Student: A site containing the target's only tryptophan, in a loop beside a histidine: what protein is this?

Tutor: BolA-like protein 3 from Panagrolaimidae, possibly just one domain of it. The binder is an antibody Fv. Every structure and every effect on binding here is a computed judgment of the interface, not a measurement.

Student: The target reads: MGPPTTTLAEKHIVSKLKEAFKKAKIVEAEDISGGCGSMYKVRVEAPEFSGKLKVQQHKMVTDCLKEDIKNWHGIVIETKAV

The starting binder reads: VH: QVQLQESGPGLVKPSETLSLTCTVSGGSISSTSSPWGWIRQPPGKGLEWIGSIYSEGTTNYNPSLKSRVTISVDTSKNQFSLKMNSMTAADTAVYYCARDIYIVFFSIGYSLSSVFDYWGQGTLVTVSS VL: QSALTQPPSVSGAPGQRVAISCTGSSANILKKNPVHWYQQLPRTAPKLLIYGTTMRLSGVPDRFSGSQSGTSASLVITGLQPEDEADYFCQSYDNSEQAAVFGTGTKVTVL

Modelled complex:
């Protein structure tokens, strides 16, 4: 259950993360910059994170989004091995 | 809204161990992958980060304090705790727990930072004979 | 010795502009990491105002602004009001130590 309205940018991010983490149980993305598109929060719960340190898990996410983040101020990344 | 509350003794004798607990309400430690932190402030002085813990038990500690600090989490009680050994008068401070949002920033190139968006009200711990 | 140095105090009359500097004693911290700012009212916990150098939290007046250049960062308060009288702390991150680092603190006095 995401927000009532999801932007095209948020849907794009979710789509890219789902393609990269095909076994993920949860993939969410939220613009936390008030609609400016400069800050995002992403949540990925996936078995692909098993046995990896948090820094490694976050790098996997940012590598997936490396072209998108060129236009961002920052990202809040929440990951969980499931 | 997430709220944090510190609890523990306000007086500790020199050389003994401080034990504090932070109770989280309005949210669940296990439902987020953001870490949870301890920060202290000696009277009339600045803030010092002590350490942070994730819900699965991974910790990061201030290197200057690491040898005598242990942070633990009990997700079933929605609490995380601080133990600090070998207390001295220099450790007298207000101790805060806080939610630690770990953010990747791109504005100065790729960089990481803790940001503390919710704080407990703090508890004064005095180290005195 | 704190890695981030702030002036101990600044003052201004209501309506004036004050600026609080935050300077890294290590050349790399503020060259590589953004700065965050906290307001601490007397006998209360710090409260996050600005993160990522420029991003104001919801509810923070736009008379508060942040900037960063080189090894230095600044918090500016325009239109200074009596309720702005507080201690202000900058905070950044030391990547090599994986540690949050706080500034020395600045007391803002409204005359």

How are residues labelled?

Tutor: H: marks the heavy chain and L: the light, each numbered sequentially rather than by an antibody scheme. Target residues have no prefix. Each trial modifies the reference, the best design so far.

Student: H:I101 rests on V76, while H:F106 covers I69 and W72 through I75. True or false: H:I101→F with H:F106→T boosts predicted affinity.

Tutor: False; it falls sharply, and no reliable pose emerges. Both CDR-H3 positions change shape together, so neither can be singled out.

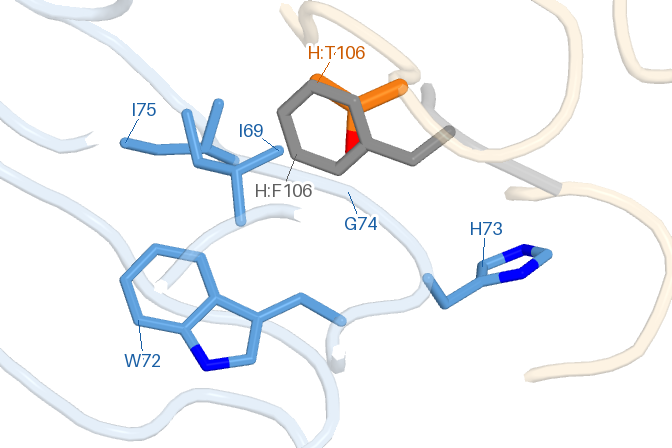
H:F106→T near I69 and W72 through I75, with the old side chain gray, the new orange and the target blue. Here and below, any dashes link polar atoms that lie close in one sampled model; the discussion ignores those that don't recur across predictions.

Student: H:S33 in CDR-H1 touches E78 and T79, hydrogen-bonding to the latter's backbone. Would H:S33→L lose grip?

Tutor: No, its predicted grip tightens, and it becomes the reference. Leucine gives up the bond but also reaches R43 and K80, probably covering the greasy stems of these charged strand residues.

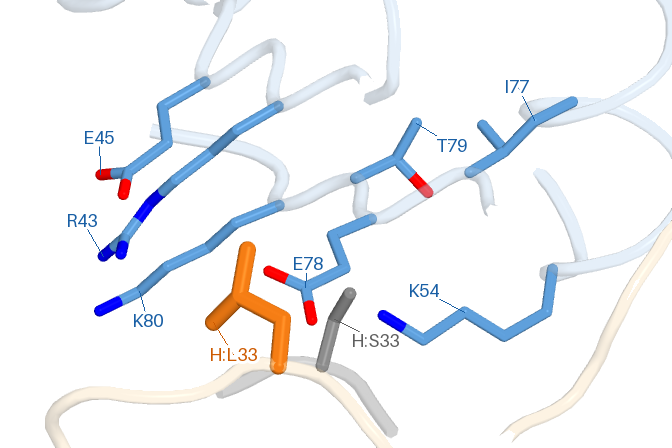
H:S33→L with R43, E78, T79 and K80.

Student: L:T54 in CDR-L2 grazes H73. Is L:T54→N enhancing, neutral or detrimental?

Tutor: Neutral in the prediction, so it is dropped. Asparagine also just grazes H73, apparently too peripheral to matter.

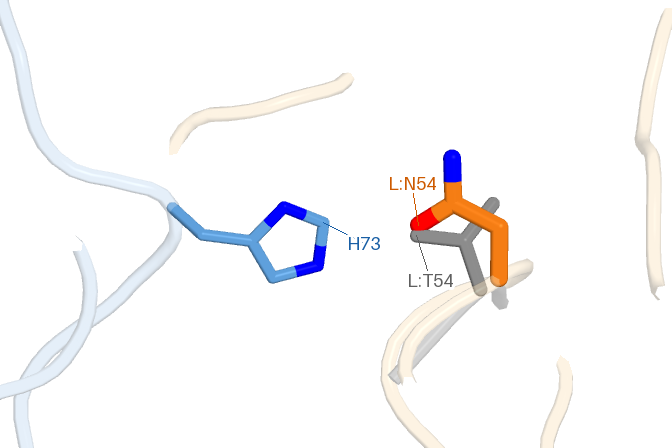
L:T54→N beside H73.

Student: H:T58 in CDR-H2 has no lasting contact, and L:Q98 in CDR-L3 skims V55. Tag H:T58→I with L:Q98→L: better, worse or tie?

Tutor: Better, as computed, and both stay. Isoleucine meets K54 and leucine settles on V55. Nonpolar cover seems to suit this helix, though either substitution could be responsible.

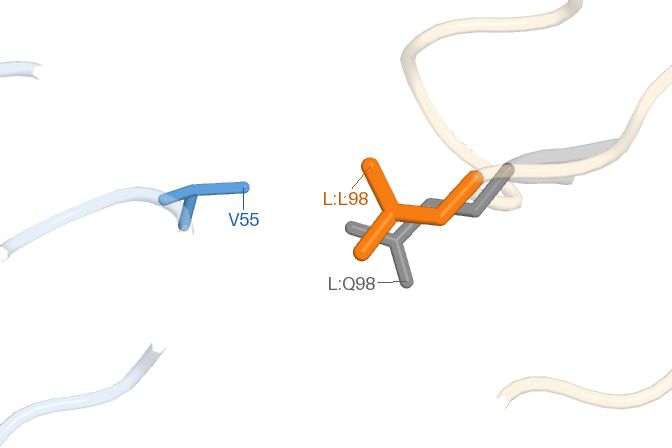
L:Q98→L beside V55.

Student: L:M55 in CDR-L2 leans on H73. True or false: L:M55→L raises affinity.

Tutor: False; predicted affinity stays level, and the reference stands. Leucine keeps that contact, though H:F105 and L:G52 lose theirs with H73. Either hydrophobic side chain seems adequate.

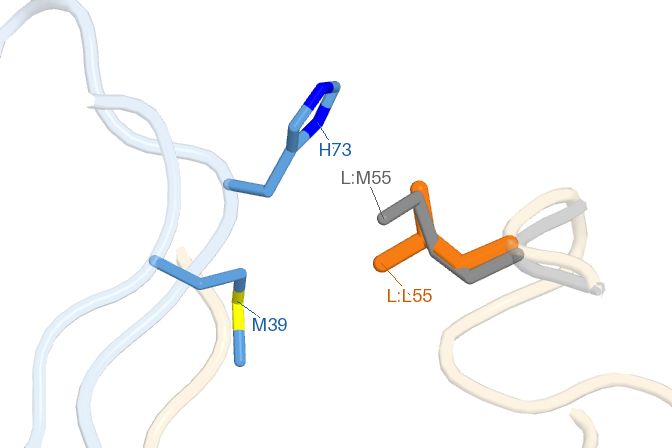
L:M55→L with M39 and H73.

Student: H:S107 in CDR-H3 brushes H73. Would H:S107→V loosen the hold?

Tutor: No, the modelled hold is about the same, so serine stays. Valine sits against H73, while H:T32 loses its hydrogen bond to E78, perhaps offsetting any gain.

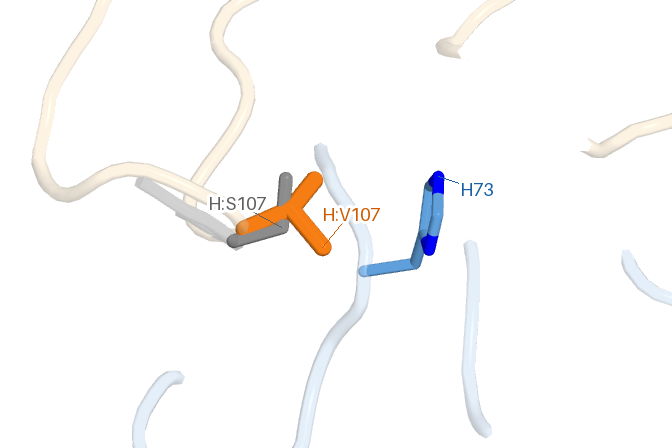
H:S107→V beside H73.

Student: The backbone of H:S31 in CDR-H1 bonds to R43, and framework residue L:Y51 just reaches M39. How do you classify H:S31→L with L:Y51→N?

Tutor: Predicted detrimental, and discarded. The backbone bond survives, asparagine skims M39 and H73, and L:M55 gains M39, but the H:T32 bond to E78 goes. Losing the ring beside methionine may hurt, though that isn't isolated.

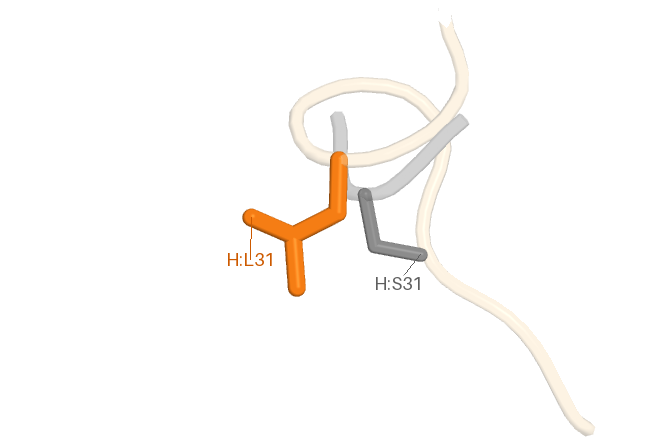
H:S31→L, with no target residue near enough to draw.

Student: H:F105 in CDR-H3 lies against H73. Which tag fits H:F105→W?

Tutor: Worse, by prediction, so phenylalanine stays. Tryptophan lies against M39 instead, and the H:T32, H:Y110 and L:G52 contacts with E78, K59 and H73, respectively, vanish. The larger ring probably unsettles the fit.

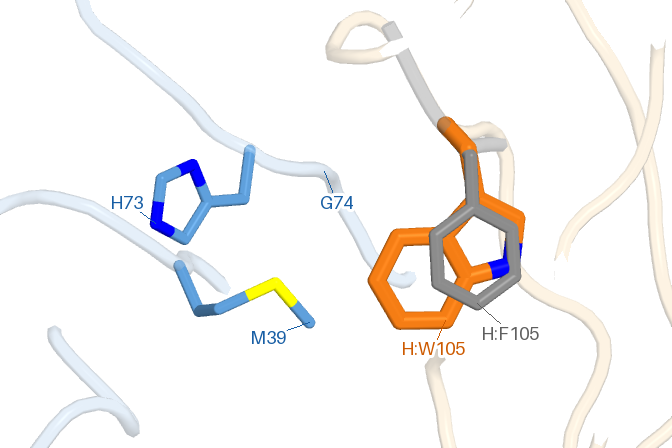
H:F105→W with M39, H73 and G74.

Student: H:S34 in CDR-H1 hydrogen-bonds to E78, and H:V115 in CDR-H3 makes no regular contact. True or false: H:S34→N with H:V115→I improves affinity.

Tutor: True, computed affinity rises, and both carry forward. Yet asparagine hardly touches E78, H:T32 loses its bond there, and isoleucine stays off the target. The contacts don't explain this gain.

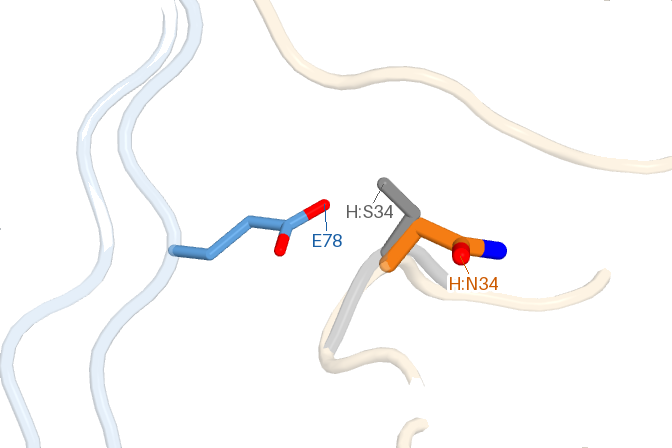
H:S34→N beside E78.

Student: H:S31 bonds to R43 through its backbone, H:E56 forms a salt bridge with K54, and H:I58 touches that lysine. Would H:S31→Y, H:E56→Y and H:I58→Y together weaken the grip?

Tutor: Yes, the predicted grip loosens, and the reference stands. The R43 bond persists and both CDR-H2 tyrosines contact K54, with H:Y56 hydrogen-bonding to it. Losing the charge pair is one plausible cause.

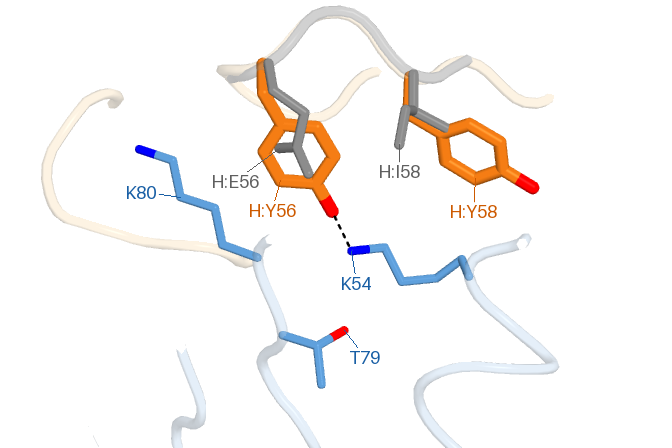
H:E56→Y and H:I58→Y with K54, T79 and K80.

Student: H:Y102 in CDR-H3 rests on H58, and L:M55 on H73. What class is H:Y102→I with L:M55→L?

Tutor: Enhancing, as modelled; both are kept. L:L55 still touches H73. Isoleucine retains H58 and adds packing and a backbone bond with I77, while H:V104 gains T62 and H:L112 gains H58. Since L:M55→L alone tied earlier, the likelier cause is isoleucine, whose branched shape favors strand pairing.

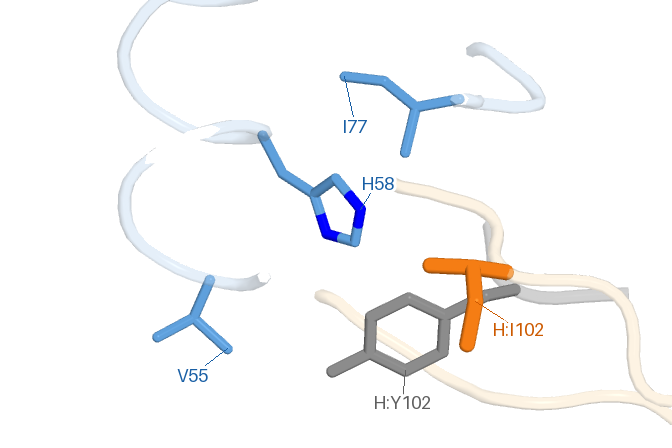
H:Y102→I with V55, H58 and I77.

Student: H:N34 hardly reaches E78, and L:E97 in CDR-L3 has no consistent contact. Your tag for H:N34→K with L:E97→L?

Tutor: A predicted tie, so neither is adopted. Leucine stays clear of the target. Lysine forms a salt bridge with E78 but approaches positively charged K41, which may cancel the benefit. Some CDR-H3 packing also shifts.

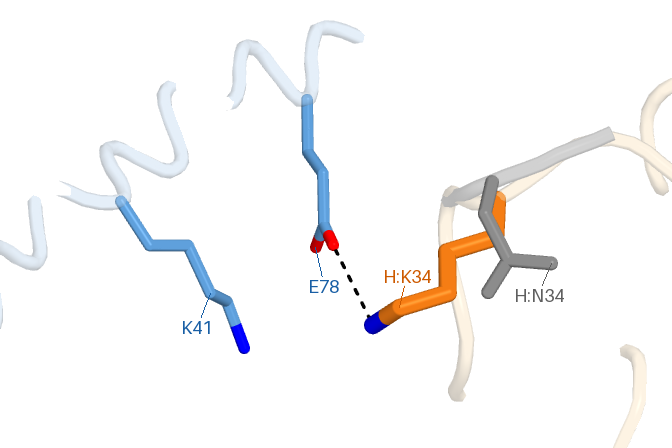
H:N34→K with K41 and E78.

Student: H:S31 has its backbone bond to R43, H:N34 skims E78, and H:F106 covers I69, W72, G74 and I75, with a backbone bond to H73. True or false: H:S31→T, H:N34→K and H:F106→S together boost affinity.

Tutor: True, predicted affinity climbs, and all three stay. Threonine keeps the R43 bond, and lysine again pairs with E78 near K41. Serine retains I69 and the backbone bond, adding hydrogen bonds to the W72 and H73 backbone. H:I103 gains M39, and H:Y110 moves from T62 to I69. A small polar group may suit this loop's backbone, but no trial isolates it.

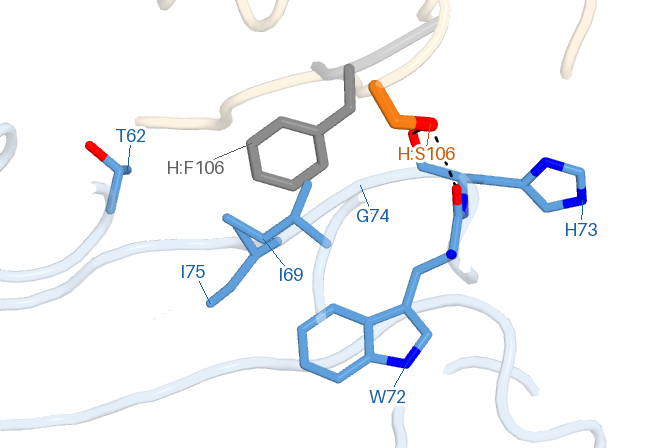
H:F106→S with I69, W72, H73, G74 and I75.

Student: H:L33 spans R43, E45 and E78 through K80; H:I102 touches H58 and pairs with I77's backbone. Would H:L33→V with H:I102→Y lose grip?

Tutor: Yes, the computed grip loosens greatly, so both are rejected. Valine misses R43 and E45, and tyrosine keeps H58 but loses the backbone bond. Shorter reach and poorer strand pairing may both contribute.

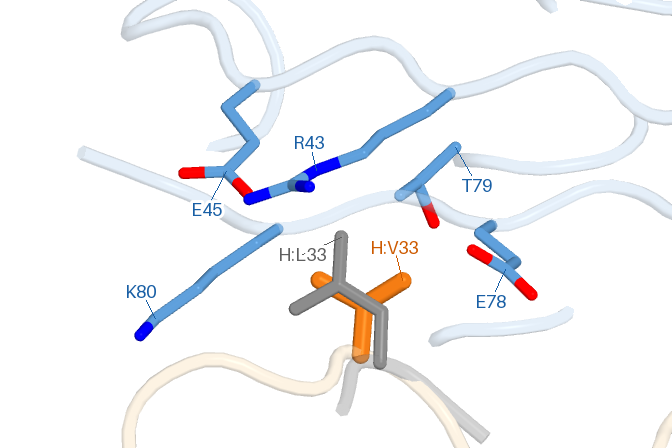
H:L33→V with R43, E45, E78, T79 and K80.

Student: H:Y54 in CDR-H2 lies against K54, and L:Y51 against M39. How would you classify H:Y54→R with L:Y51→L?

Tutor: Strongly detrimental in the prediction; neither stays. Leucine still contacts M39. Arginine contacts K54 but brings like charges together, a likely penalty, and H:I58 loses that lysine.

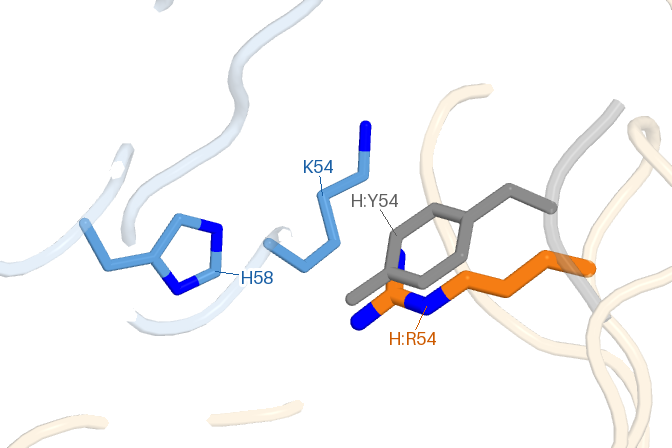
H:Y54→R with K54 and H58.

Student: Again starting from that tyrosine on K54, which tag fits H:Y54→G alone?

Tutor: Far worse, as computed, so tyrosine remains. Glycine scarcely reaches K54, and H:T31 loses its R43 bond. Both replacements remove the ring, suggesting that an aromatic face against the lysine matters.

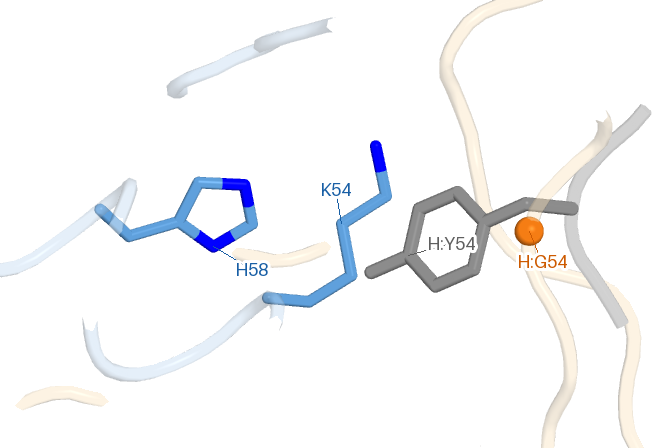
H:Y54→G with K54 and H58.

Student: H:L112 in CDR-H3 touches H58, and L:Y51 touches M39. True or false: H:L112→Y with L:Y51→F increases affinity.

Tutor: False; predicted affinity holds level, and the reference stands. Tyrosine keeps H58, hydrogen-bonds to it and adds V55, but H:Y110 loses K70, possibly a trade-off. Phenylalanine keeps M39, so the hydroxyl there seems dispensable.

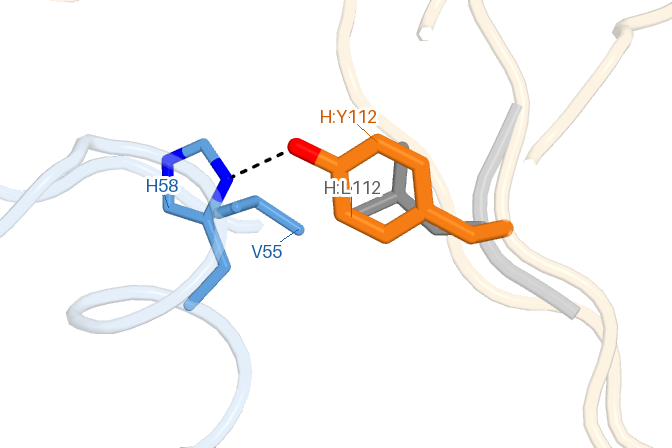
H:L112→Y with V55 and H58.

Student: Which design is best overall?

Tutor: The one from the thirteenth trial, predicted to be far better than the start, with a confidently modelled interface. It carries H:S31→T, H:S33→L, H:S34→K, H:T58→I, H:Y102→I, H:F106→S, H:V115→I, L:M55→L and L:Q98→L.

It reads: VH: QVQLQESGPGLVKPSETLSLTCTVSGGSISTTLKPWGWIRQPPGKGLEWIGSIYSEGITNYNPSLKSRVTISVDTSKNQFSLKMNSMTAADTAVYYCARDIIIVFSSIGYSLSSIFDYWGQGTLVTVSS VL: QSALTQPPSVSGAPGQRVAISCTGSSANILKKNPVHWYQQLPRTAPKLLIYGTTLRLSGVPDRFSGSQSGTSASLVITGLQPEDEADYFCQSYDNSELAAVFGTGTKVTVL

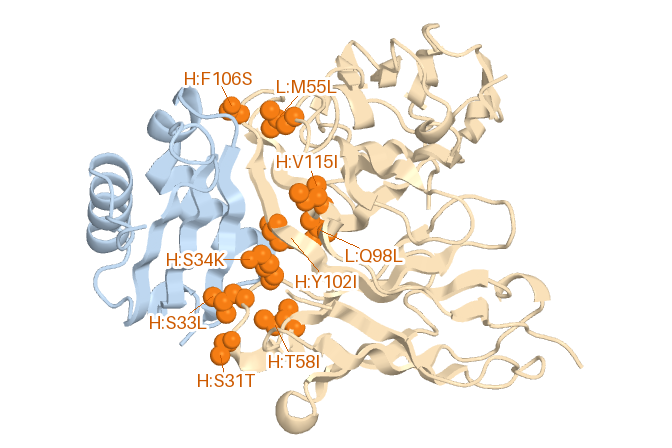
The whole final complex, target pale blue and binder pale orange, with side chains that differ from the start as orange spheres.

Student: So what does this target want from a binder?

Tutor: The predictions favor a CDR-H3 that pairs with the target's strand. Branched hydrophobic residues from H:I101 to H:V104 cover V76, I77, H58, T62 and M39, with backbone bonds to I75 and I77. H:S106 hydrogen-bonds to the W72–H73 backbone, though its benefit appears only in combination.

On the helix, they favor surrounding K54 with aromatic H:Y54, acidic H:E56 and nonpolar H:I58, while L:L98 covers V55. Across the strands, they favor the reach of H:L33 over R43, E45 and E78 through K80.

They argue against glycine or positive charge at H:54 and tryptophan at H:105. Less certainly, since these come in combinations, avoid shortening H:L33, restoring tyrosine at H:102, or giving up the H:E56 salt bridge or the ring at L:51. Extra contacts with H73 or H58 do not by themselves ensure stronger predicted binding.